Client: The target is segregation and condensation protein B from Streptococcus mutans serotype c: MTPLSKIEALLFVAGEDGLSLRQLATLLDIPVTALLQQLEKMAQKYERDDNSALSLLESSKTYKLVTKKDYADLLRQYSKTPINQSLSRASLEVLSIIAYKQPITRIEVDNIRGVNSSSAISKLQAFDLIQEAGKKEVLGRPNLYVTSDYFLDYMGINSLEELPDASSIELKDEEFTLFDNKENEEQISENVKEENEN

The starting minibinder is: MKKKLKFIIYANGIPYEFYLIRDEDDDILFEDKNGKIYSPKQILLFYAYLRAITPKDVDMYIKFEEVEE

Computed backbone of the complex, before any changes:
């Protein structure tokens, strides 16, 4: 893999936030001067390739992959379709938690994130990416959330098992927190999932 | 000679390793050690999840390694 491929992968994962020159240099373990040369090559590659809809954008000391201006009107129409709307960073984070920890309550999501998730959950419901799946039988009987069938179409997968496996990190946390601590609903949510397996 | 590029997410001391590959349309895909292939969208969601559950004071970072075949 070339240095350009490494940069492409990092910028693709970074999404709309992009990455700073310093972040890229640190992640790639190369001098900033060498990185700038690679970024210039990457920009020229996209400009020369008439079959590429992508371009490299530098703005506010960050780099990100964007569509070429020639395709902007097409993509603007495409992105207005609900299936192709991009999610904010907060919505993506909440969606990821629900996808991996479902069924889960909003308070449990908030505990994982350290911030309120009500707005993100409402947005994800409006996009039909998550749905309510009953209530948790604890005080207050809060709603439980799961991913919808549309979530599978959104991700281009046939089942949740096609998502990358995160069980190693969850087991590590479980060994030191879930069974030793009298913690809030976050810990109860993980125990509820284990009970469902039984 | 073909070099494989590993894309590694380290979260709480646990490495999540993927090989970067390209499909017939030259799009980037991610292959795990078992040969299972993931789209960039799946990896982005996975990264977002790991970020969310990894405490801020615990190391989480991305590393690339070149691997010989």
């Amino acid at each position: 893999m070339t240095p350009l491929s490494k940069i492409e992968a990092l910028l693709f994962v970074a999404g709309e936030d992009g990455l700073s020159l310093r972040q890229l240099a640190t992640l790639l373990d190369i001098p900033v001067t060498a990185l700038l040369q690679q970024l210039e090559k990457m920009a020229q590659k996209y400009e020369r390739d008439d079959n590429s809809a992508l371009s490299l954008l530098e703005s506010s000391k960050t780099y990100k992959l964007v569509t070429k201006k020639d395709y902007a009107d097409l993509l603007r129409q495409y992105s207005k379709t609900p299936i192709n709307q991009s999610l904010s960073r907060a919505s993506l984070e909440v969606l990821s938690i629900i996808a991996y920890k479902q069924p889960i309550t909003r308070i449990e999501v908030d505990n994982i994130r350290g911030v309120n998730s009500s707005s993100a959950i409402s947005k994800l419901q409006a996009f039909d990416l998550i749905q309510e799946a009953g209530k948790k039988e604890v005080l207050g009987r809060p709603n439980l959330y799961v991913t919808s069938d549309y979530f599978l179409d959104y991700m281009g997968i046939n089942s949740l098992e096609e998502l990358p496996d995160a069980s190693s990190i969850e087991l590590k946390d479980e060994e030191f927190t879930l069974f030793d601590n009298k913690e809030n609903e976050e810990q109860i949510s993980e125990n509820v999932k284990e009970e469902n397996e039984n | 000679m073909k070099k494989k590029l590993k894309f590694i997410i380290y979260a709480n001391g646990i490495p999540y390793e993927f090989y970067l590959i390209r499909d017939e349309d030259d799009d980037i895909l991610f292959e795990d050690k078992n040969g299972k292939i993931y789209s960039p969208k799946q990896i982005l969601l996975f990264y977002a999840y790991l970020r969310a559950i990894t405490p801020k004071d615990v190391d989480m970072y991305i590393k690339f390694e070149e691997v010989e075949e």

Consultant: The structures and the binding outcomes drawn from them are all computed, not measured.

Client: Quick check on the binder substitutions Gln42 to Asn, Tyr49 to Phe and Ile53 to Leu: gain, loss or wash?

Consultant: A predicted wash, so the starting design remains the reference, meaning the best so far. Asn42 trades a hydrogen bond to the target's Glu162 backbone for one to its Met155 backbone, and loses its packing. Phe49 gives up a hydrogen bond to target Glu170 but keeps the ring's contacts, while Leu53 adds target Lys101. The pose shifts, and these exchanges may cancel.

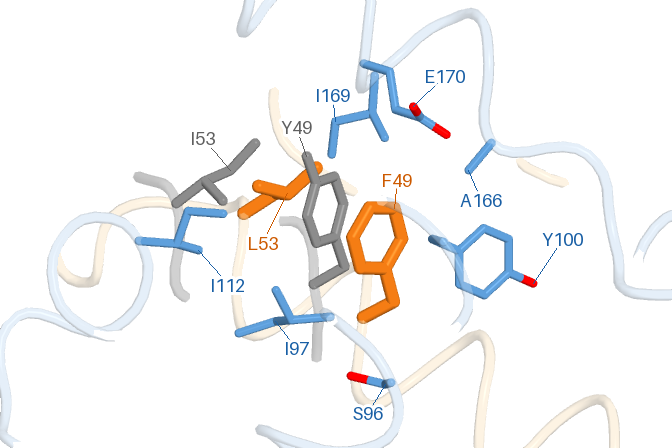
Tyr49 to Phe and Ile53 to Leu, with old side chains gray, new ones orange and target residues, including Ser96, Tyr100 and Glu170, blue. Dashes in these pictures mark polar contacts in a single prediction; a bond that most other predictions lack is treated as absent in the text.

Client: In what direction, if any, would Lys36 to His, Phe46 to Ile and Leu50 to Gln move binding?

Consultant: Sharply downward, in the prediction. His36 loses the lysine's hold on target Glu161 and Glu162, and Ile46 no longer reaches target Asp165. Gln50 replaces nonpolar contact with target Ile169 by a hydrogen bond to the target's Ala166 backbone. That may be a poor trade, but the three effects cannot be separated.

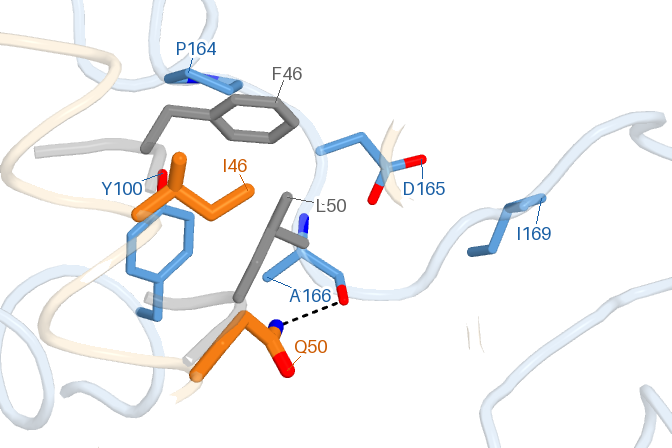
Phe46 to Ile and Leu50 to Gln, with target Tyr100, Pro164, Asp165, Ala166 and Ile169.

Client: Is combining Ile21 to Val, Tyr38 to Lys and Phe46 to Ile neutral for binding?

Consultant: Yes, neutral as modelled, though the pose moves. Position 21 loses only a glancing contact. Lys38 leaves target Leu163 but hydrogen bonds to the target's Glu162 backbone. Ile46 still meets target Tyr100, Pro164 and Ala166, and its tolerance here suggests the previous loss owes more to position 36 or 50.

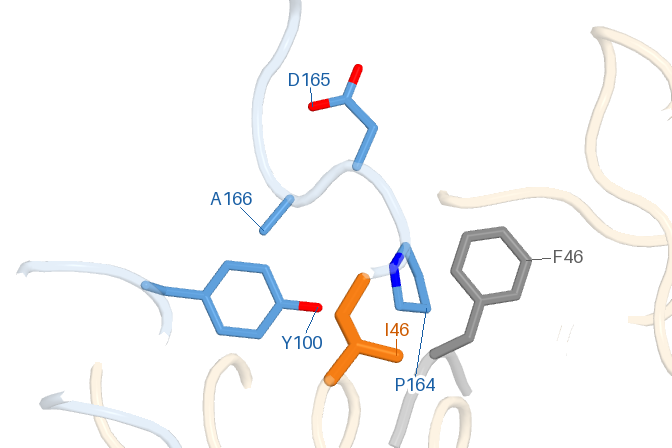
Phe46 to Ile, with target Tyr100, Pro164, Asp165 and Ala166.

Client: Does Leu44 to Glu tend to improve or spoil binding?

Consultant: It tends to improve predicted binding slightly, and this design becomes the reference. Leu44, on the binder's helix, lies against target Val13 and Leu92, whereas glutamate keeps only Leu92. A charged tip may suit a partly exposed site, but no new bond explains the gain.

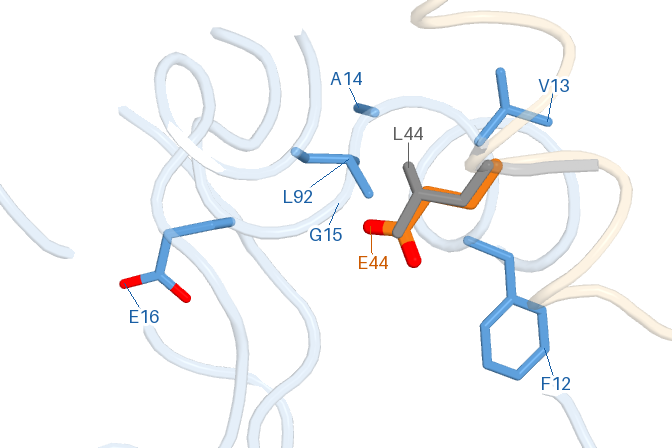
Leu44 to Glu, with target residues including Val13, Glu16 and Leu92.

Client: Leu5 to Met, Asn12 to Glu and Tyr47 to Gln: gain, loss or wash?

Consultant: A computed wash, with a shifted pose. Met5 lets go of target Met1 and Lys6, and Gln47 of target Val13, so those contacts seem dispensable. In a binder loop, Glu12 settles against target Ile169 and makes a backbone hydrogen bond to target Lys172, perhaps offset by repulsion from target Asp173.

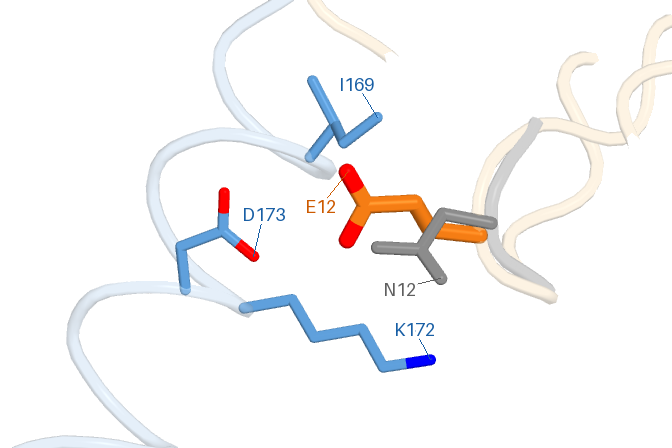
Asn12 to Glu, with target Ile169, Lys172 and Asp173.

Client: Which way, if any, would Glu44 to Leu, Ile53 to Val and Val58 to Ala move binding?

Consultant: Predicted binding stays put, so the reference keeps Glu44. Leu44 regains target Val13, the smaller Val53 still reaches target Ile169, and loop position 58 has no lasting contact either way. Any advantage of glutamate at 44 appears small enough for other substitutions to mask.

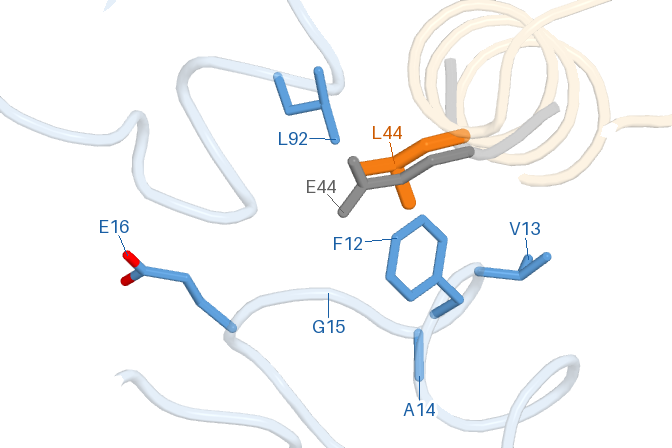
Glu44 to Leu, with target residues including Phe12, Val13 and Leu92.

Client: Is Pro55 to Asn a neutral change as far as binding goes?

Consultant: Yes, it is predicted to be neutral. The loop proline has no steady partner, and asparagine only grazes target Glu93 and Arg113. As the pose shifts, binder Arg22 gains a salt bridge to target Asp73 and binder Glu44 leaves target Leu92, with no net benefit.

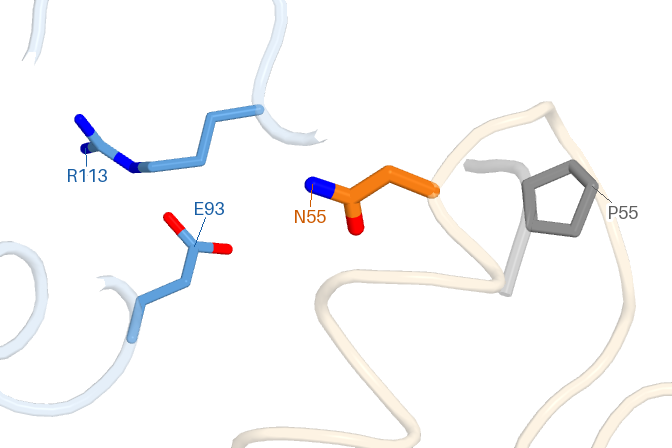
Pro55 to Asn near target Glu93 and Arg113, with the old binder laid onto the new pose.

Client: Can you tell me whether Leu5 to Tyr, Tyr16 to Phe and Ile62 to Ser improve or spoil binding?

Consultant: They improve modelled binding, and all three enter the reference. All sit on binder strands. Tyr5 drops the contacts with target Met1 and Lys6, and Ser62 drops faint ones with target Leu10, Val13 and Leu27. Phe16 rests against target Ile169, where tyrosine hydrogen bonds to the backbone. That nonpolar pairing may help, but the pose also changes, and no single substitution can take the credit.

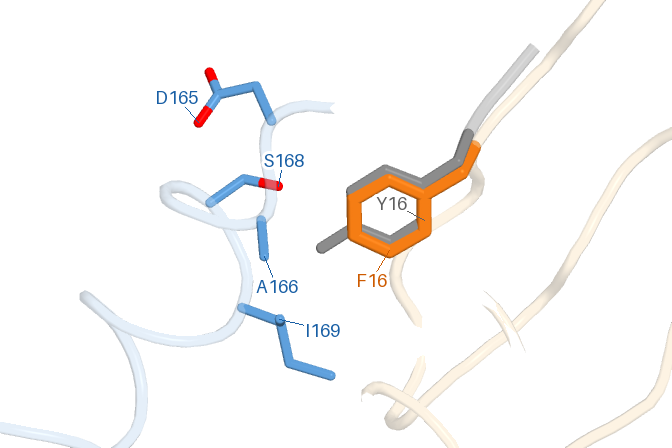
Tyr16 to Phe, with target Asp165, Ala166, Ser168 and Ile169.

Client: Quick check on Lys3 to Arg, Phe7 to Leu and Pro15 to Leu: gain, loss or wash?

Consultant: A wash, by prediction. None of these positions holds the target before or after. The altered pose gives binder Asp27 salt bridges to target Arg76 and Lys80, but costs packing elsewhere, including binder Lys41 against target Met155.

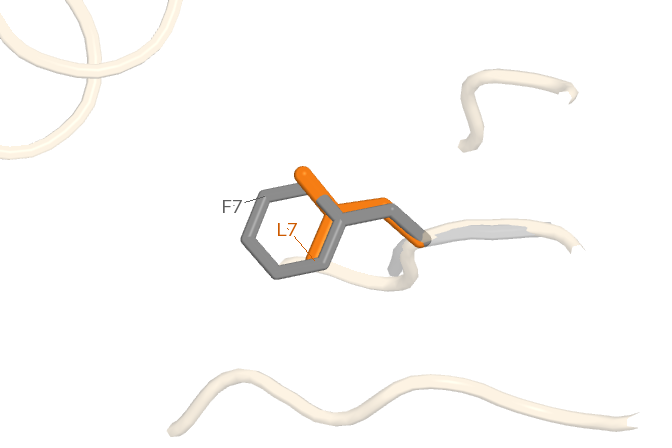
Phe7 to Leu, with the old binder laid onto the new pose and no target residue close enough to draw.

Client: In what direction, if any, would Leu45 to Gln move binding?

Consultant: Far downward, as computed. Leu45 reaches from the binder's helix into a largely hydrophobic pocket formed by target Leu95, Ser96, Phe151, Met155 and Leu163. With glutamine, the binder cannot be placed reliably, so its new contacts are unknown. The likely cause is the cost of taking a polar amide out of water and surrounding it with nonpolar groups.

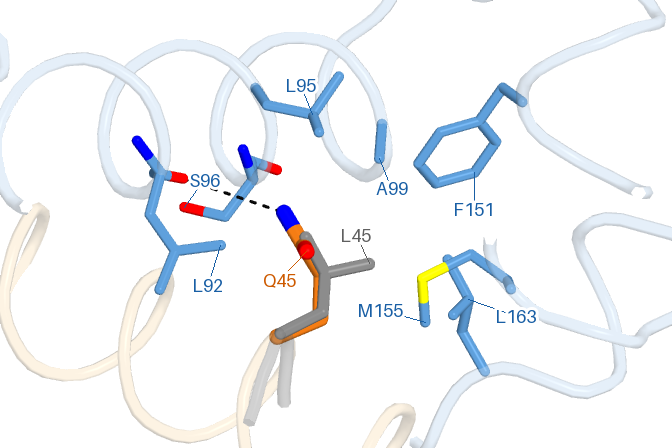
Leu45 to Gln, with target residues including Leu95, Phe151, Met155 and Leu163.

Client: Is a step with Phe16 to Tyr, Tyr38 to Ile and Glu44 to Leu neutral?

Consultant: No, it is predicted to be highly detrimental. Yet Tyr16 still meets target Ile169, Ile38 keeps target Pro164, and Leu44 brushes target Val13 and Leu92. The pose moves, parting binder Lys41 from its packing against target Tyr154 and binder Phe46 from target Asp165. The contacts do not clearly explain so large a loss.

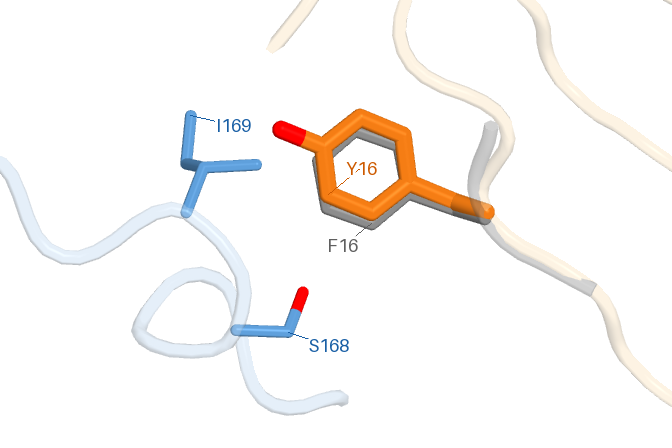
Phe16 to Tyr near target Ser168 and Ile169, with the old binder laid onto the new pose.

Client: Do Gln42 to Lys, Ile53 to Val and Glu66 to Pro tend to improve or spoil binding?

Consultant: They tend to spoil predicted binding. Lys42 stays against target Met155 and Ile157 but lacks glutamine's hydrogen bond to the target's Glu162 backbone. Val53 keeps target Ile169, and position 66 has no stable contact. Position 42 is a plausible cause, although the pose shifts and proline could disturb the binder's strand.

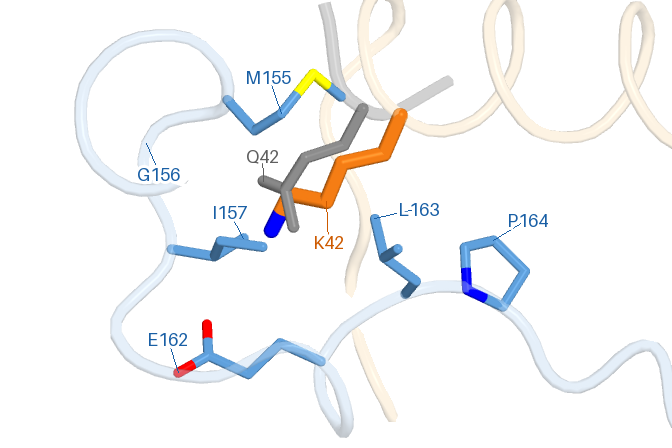
Gln42 to Lys, with target residues including Met155, Ile157 and Glu162.

Client: Asn34 to Lys, Ile53 to Val and Lys56 to Pro: gain, loss or wash?

Consultant: A modelled wash. Loop positions 34 and 56 engage nothing consistently, and Val53 again preserves contact with target Ile169. Binder Phe16 and Tyr49 lose the same packing as in the previous step, so neither those losses nor the valine seems enough to explain that decline.

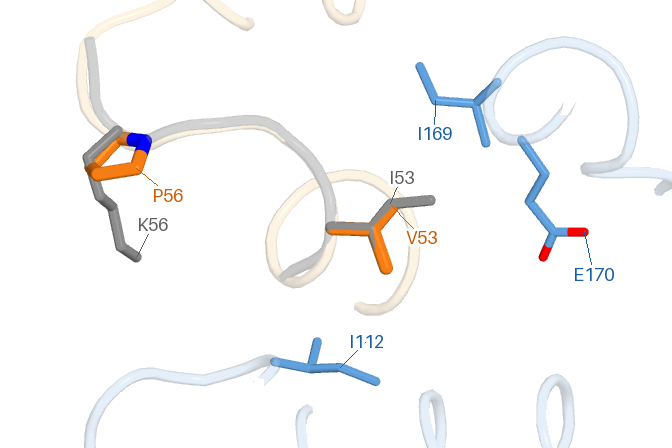
Ile53 to Val and Lys56 to Pro, with target Ile112, Ile169 and Glu170.

Client: Which way, if any, would Lys41 to Thr, Leu45 to Tyr and Phe46 to Val move binding?

Consultant: Steeply downward in the prediction, with no trustworthy pose. In the reference, Lys41 hydrogen bonds to the target's Tyr154 backbone, Leu45 fills the hydrophobic pocket, and Phe46 lines the target loop from Pro164 to Ala166. Tyrosine may be too bulky and polar for the pocket, though the other two substitutions could contribute.

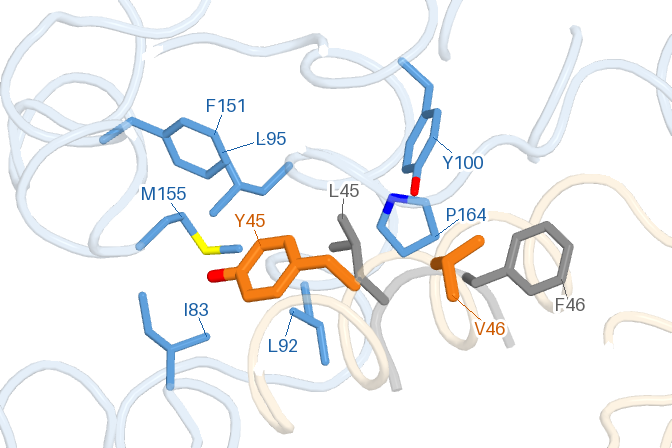
Leu45 to Tyr and Phe46 to Val, with target residues including Leu95, Tyr100, Phe151, Met155 and Pro164.

Client: Are Ile14 to Val, Asp26 to Gly and Gln42 to Arg neutral together?

Consultant: No, they are detrimental to computed binding. In a shifted pose, Val14 loses target Ile169 and only skims target Ser168, while Gly26 hardly reaches target Asn51. Arg42 exchanges the hydrogen bond to the target's Glu162 backbone for one to its Gly156 backbone, and gains a salt bridge with target Glu162. That bridge apparently cannot make up for the other changes.

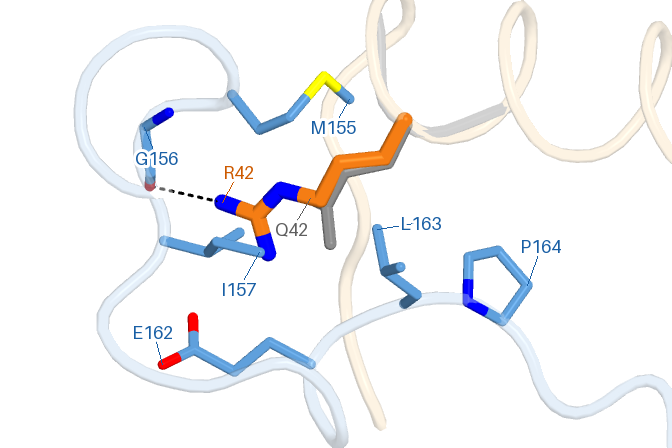
Gln42 to Arg near target Met155, Gly156, Ile157 and Glu162, with the old binder laid onto the new pose.

Client: Would Pro15 to Leu, Ile53 to Val and Met60 to Phe tend to improve or spoil binding?

Consultant: They tend to improve predicted binding slightly, giving a new reference. Strand positions 15 and 60 make no persistent target contact before or after, and Val53 meets target Ile169 as isoleucine does. The pose shifts and binder Phe16 leaves that same target residue, so the contacts leave the gain unexplained.

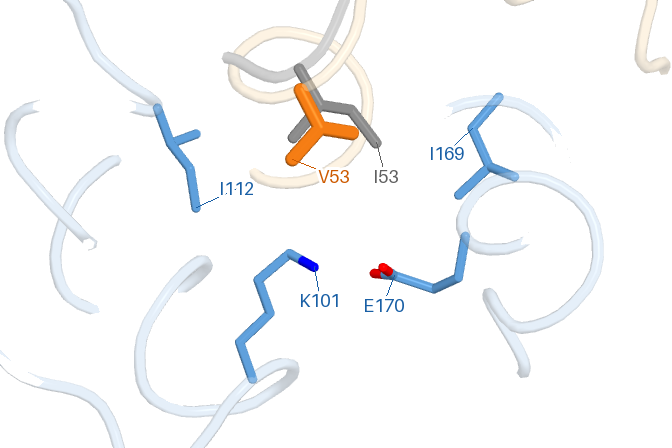
Ile53 to Val, with target Lys101, Ile112, Ile169 and Glu170.

Client: Which design is best overall?

Consultant: The reference from that step: MKKKYKFIIYANGILFEFYLIRDEDDDILFEDKNGKIYSPKQIELFYAYLRAVTPKDVDFYSKFEEVEE

It carries Leu5 to Tyr, Pro15 to Leu, Tyr16 to Phe, Leu44 to Glu, Ile53 to Val, Met60 to Phe and Ile62 to Ser. Its predicted binding is far better than the starting design's, and its interface is modelled with confidence.

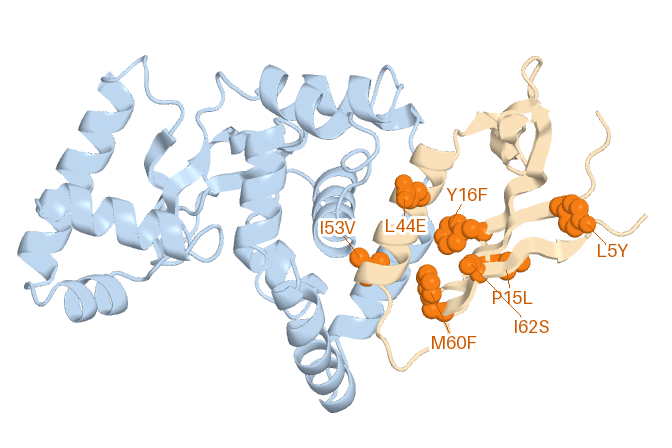
The whole final complex, with the target pale blue, the binder pale orange and side chains that differ from the start as orange spheres.

Client: What does this target want from a binder?

Consultant: The predictions favor a helix that places binder Leu45 in the pocket around target Leu95, Phe151 and Met155. Beside it, they favor a sizeable nonpolar residue at 46 against target Pro164, and an aromatic ring at 49 against target Ile97 and Tyr100. Binder Ile14, Leu50 and an aliphatic residue at 53 cover target Ile169.

Around that core, the favored designs keep binder Lys36, Lys41 and Gln42 hydrogen bonded to the target's backbone, with a slight preference for glutamate at 44. Contacts from binder positions 5 and 62 to the target's N-terminal region appear expendable.

The clearest thing to avoid is a polar side chain at 45. Less certainly, since these come with other substitutions, the predictions also disfavor a long, positively charged residue at 42, and shortening 14 or making 50 polar at the expense of packing against target Ile169.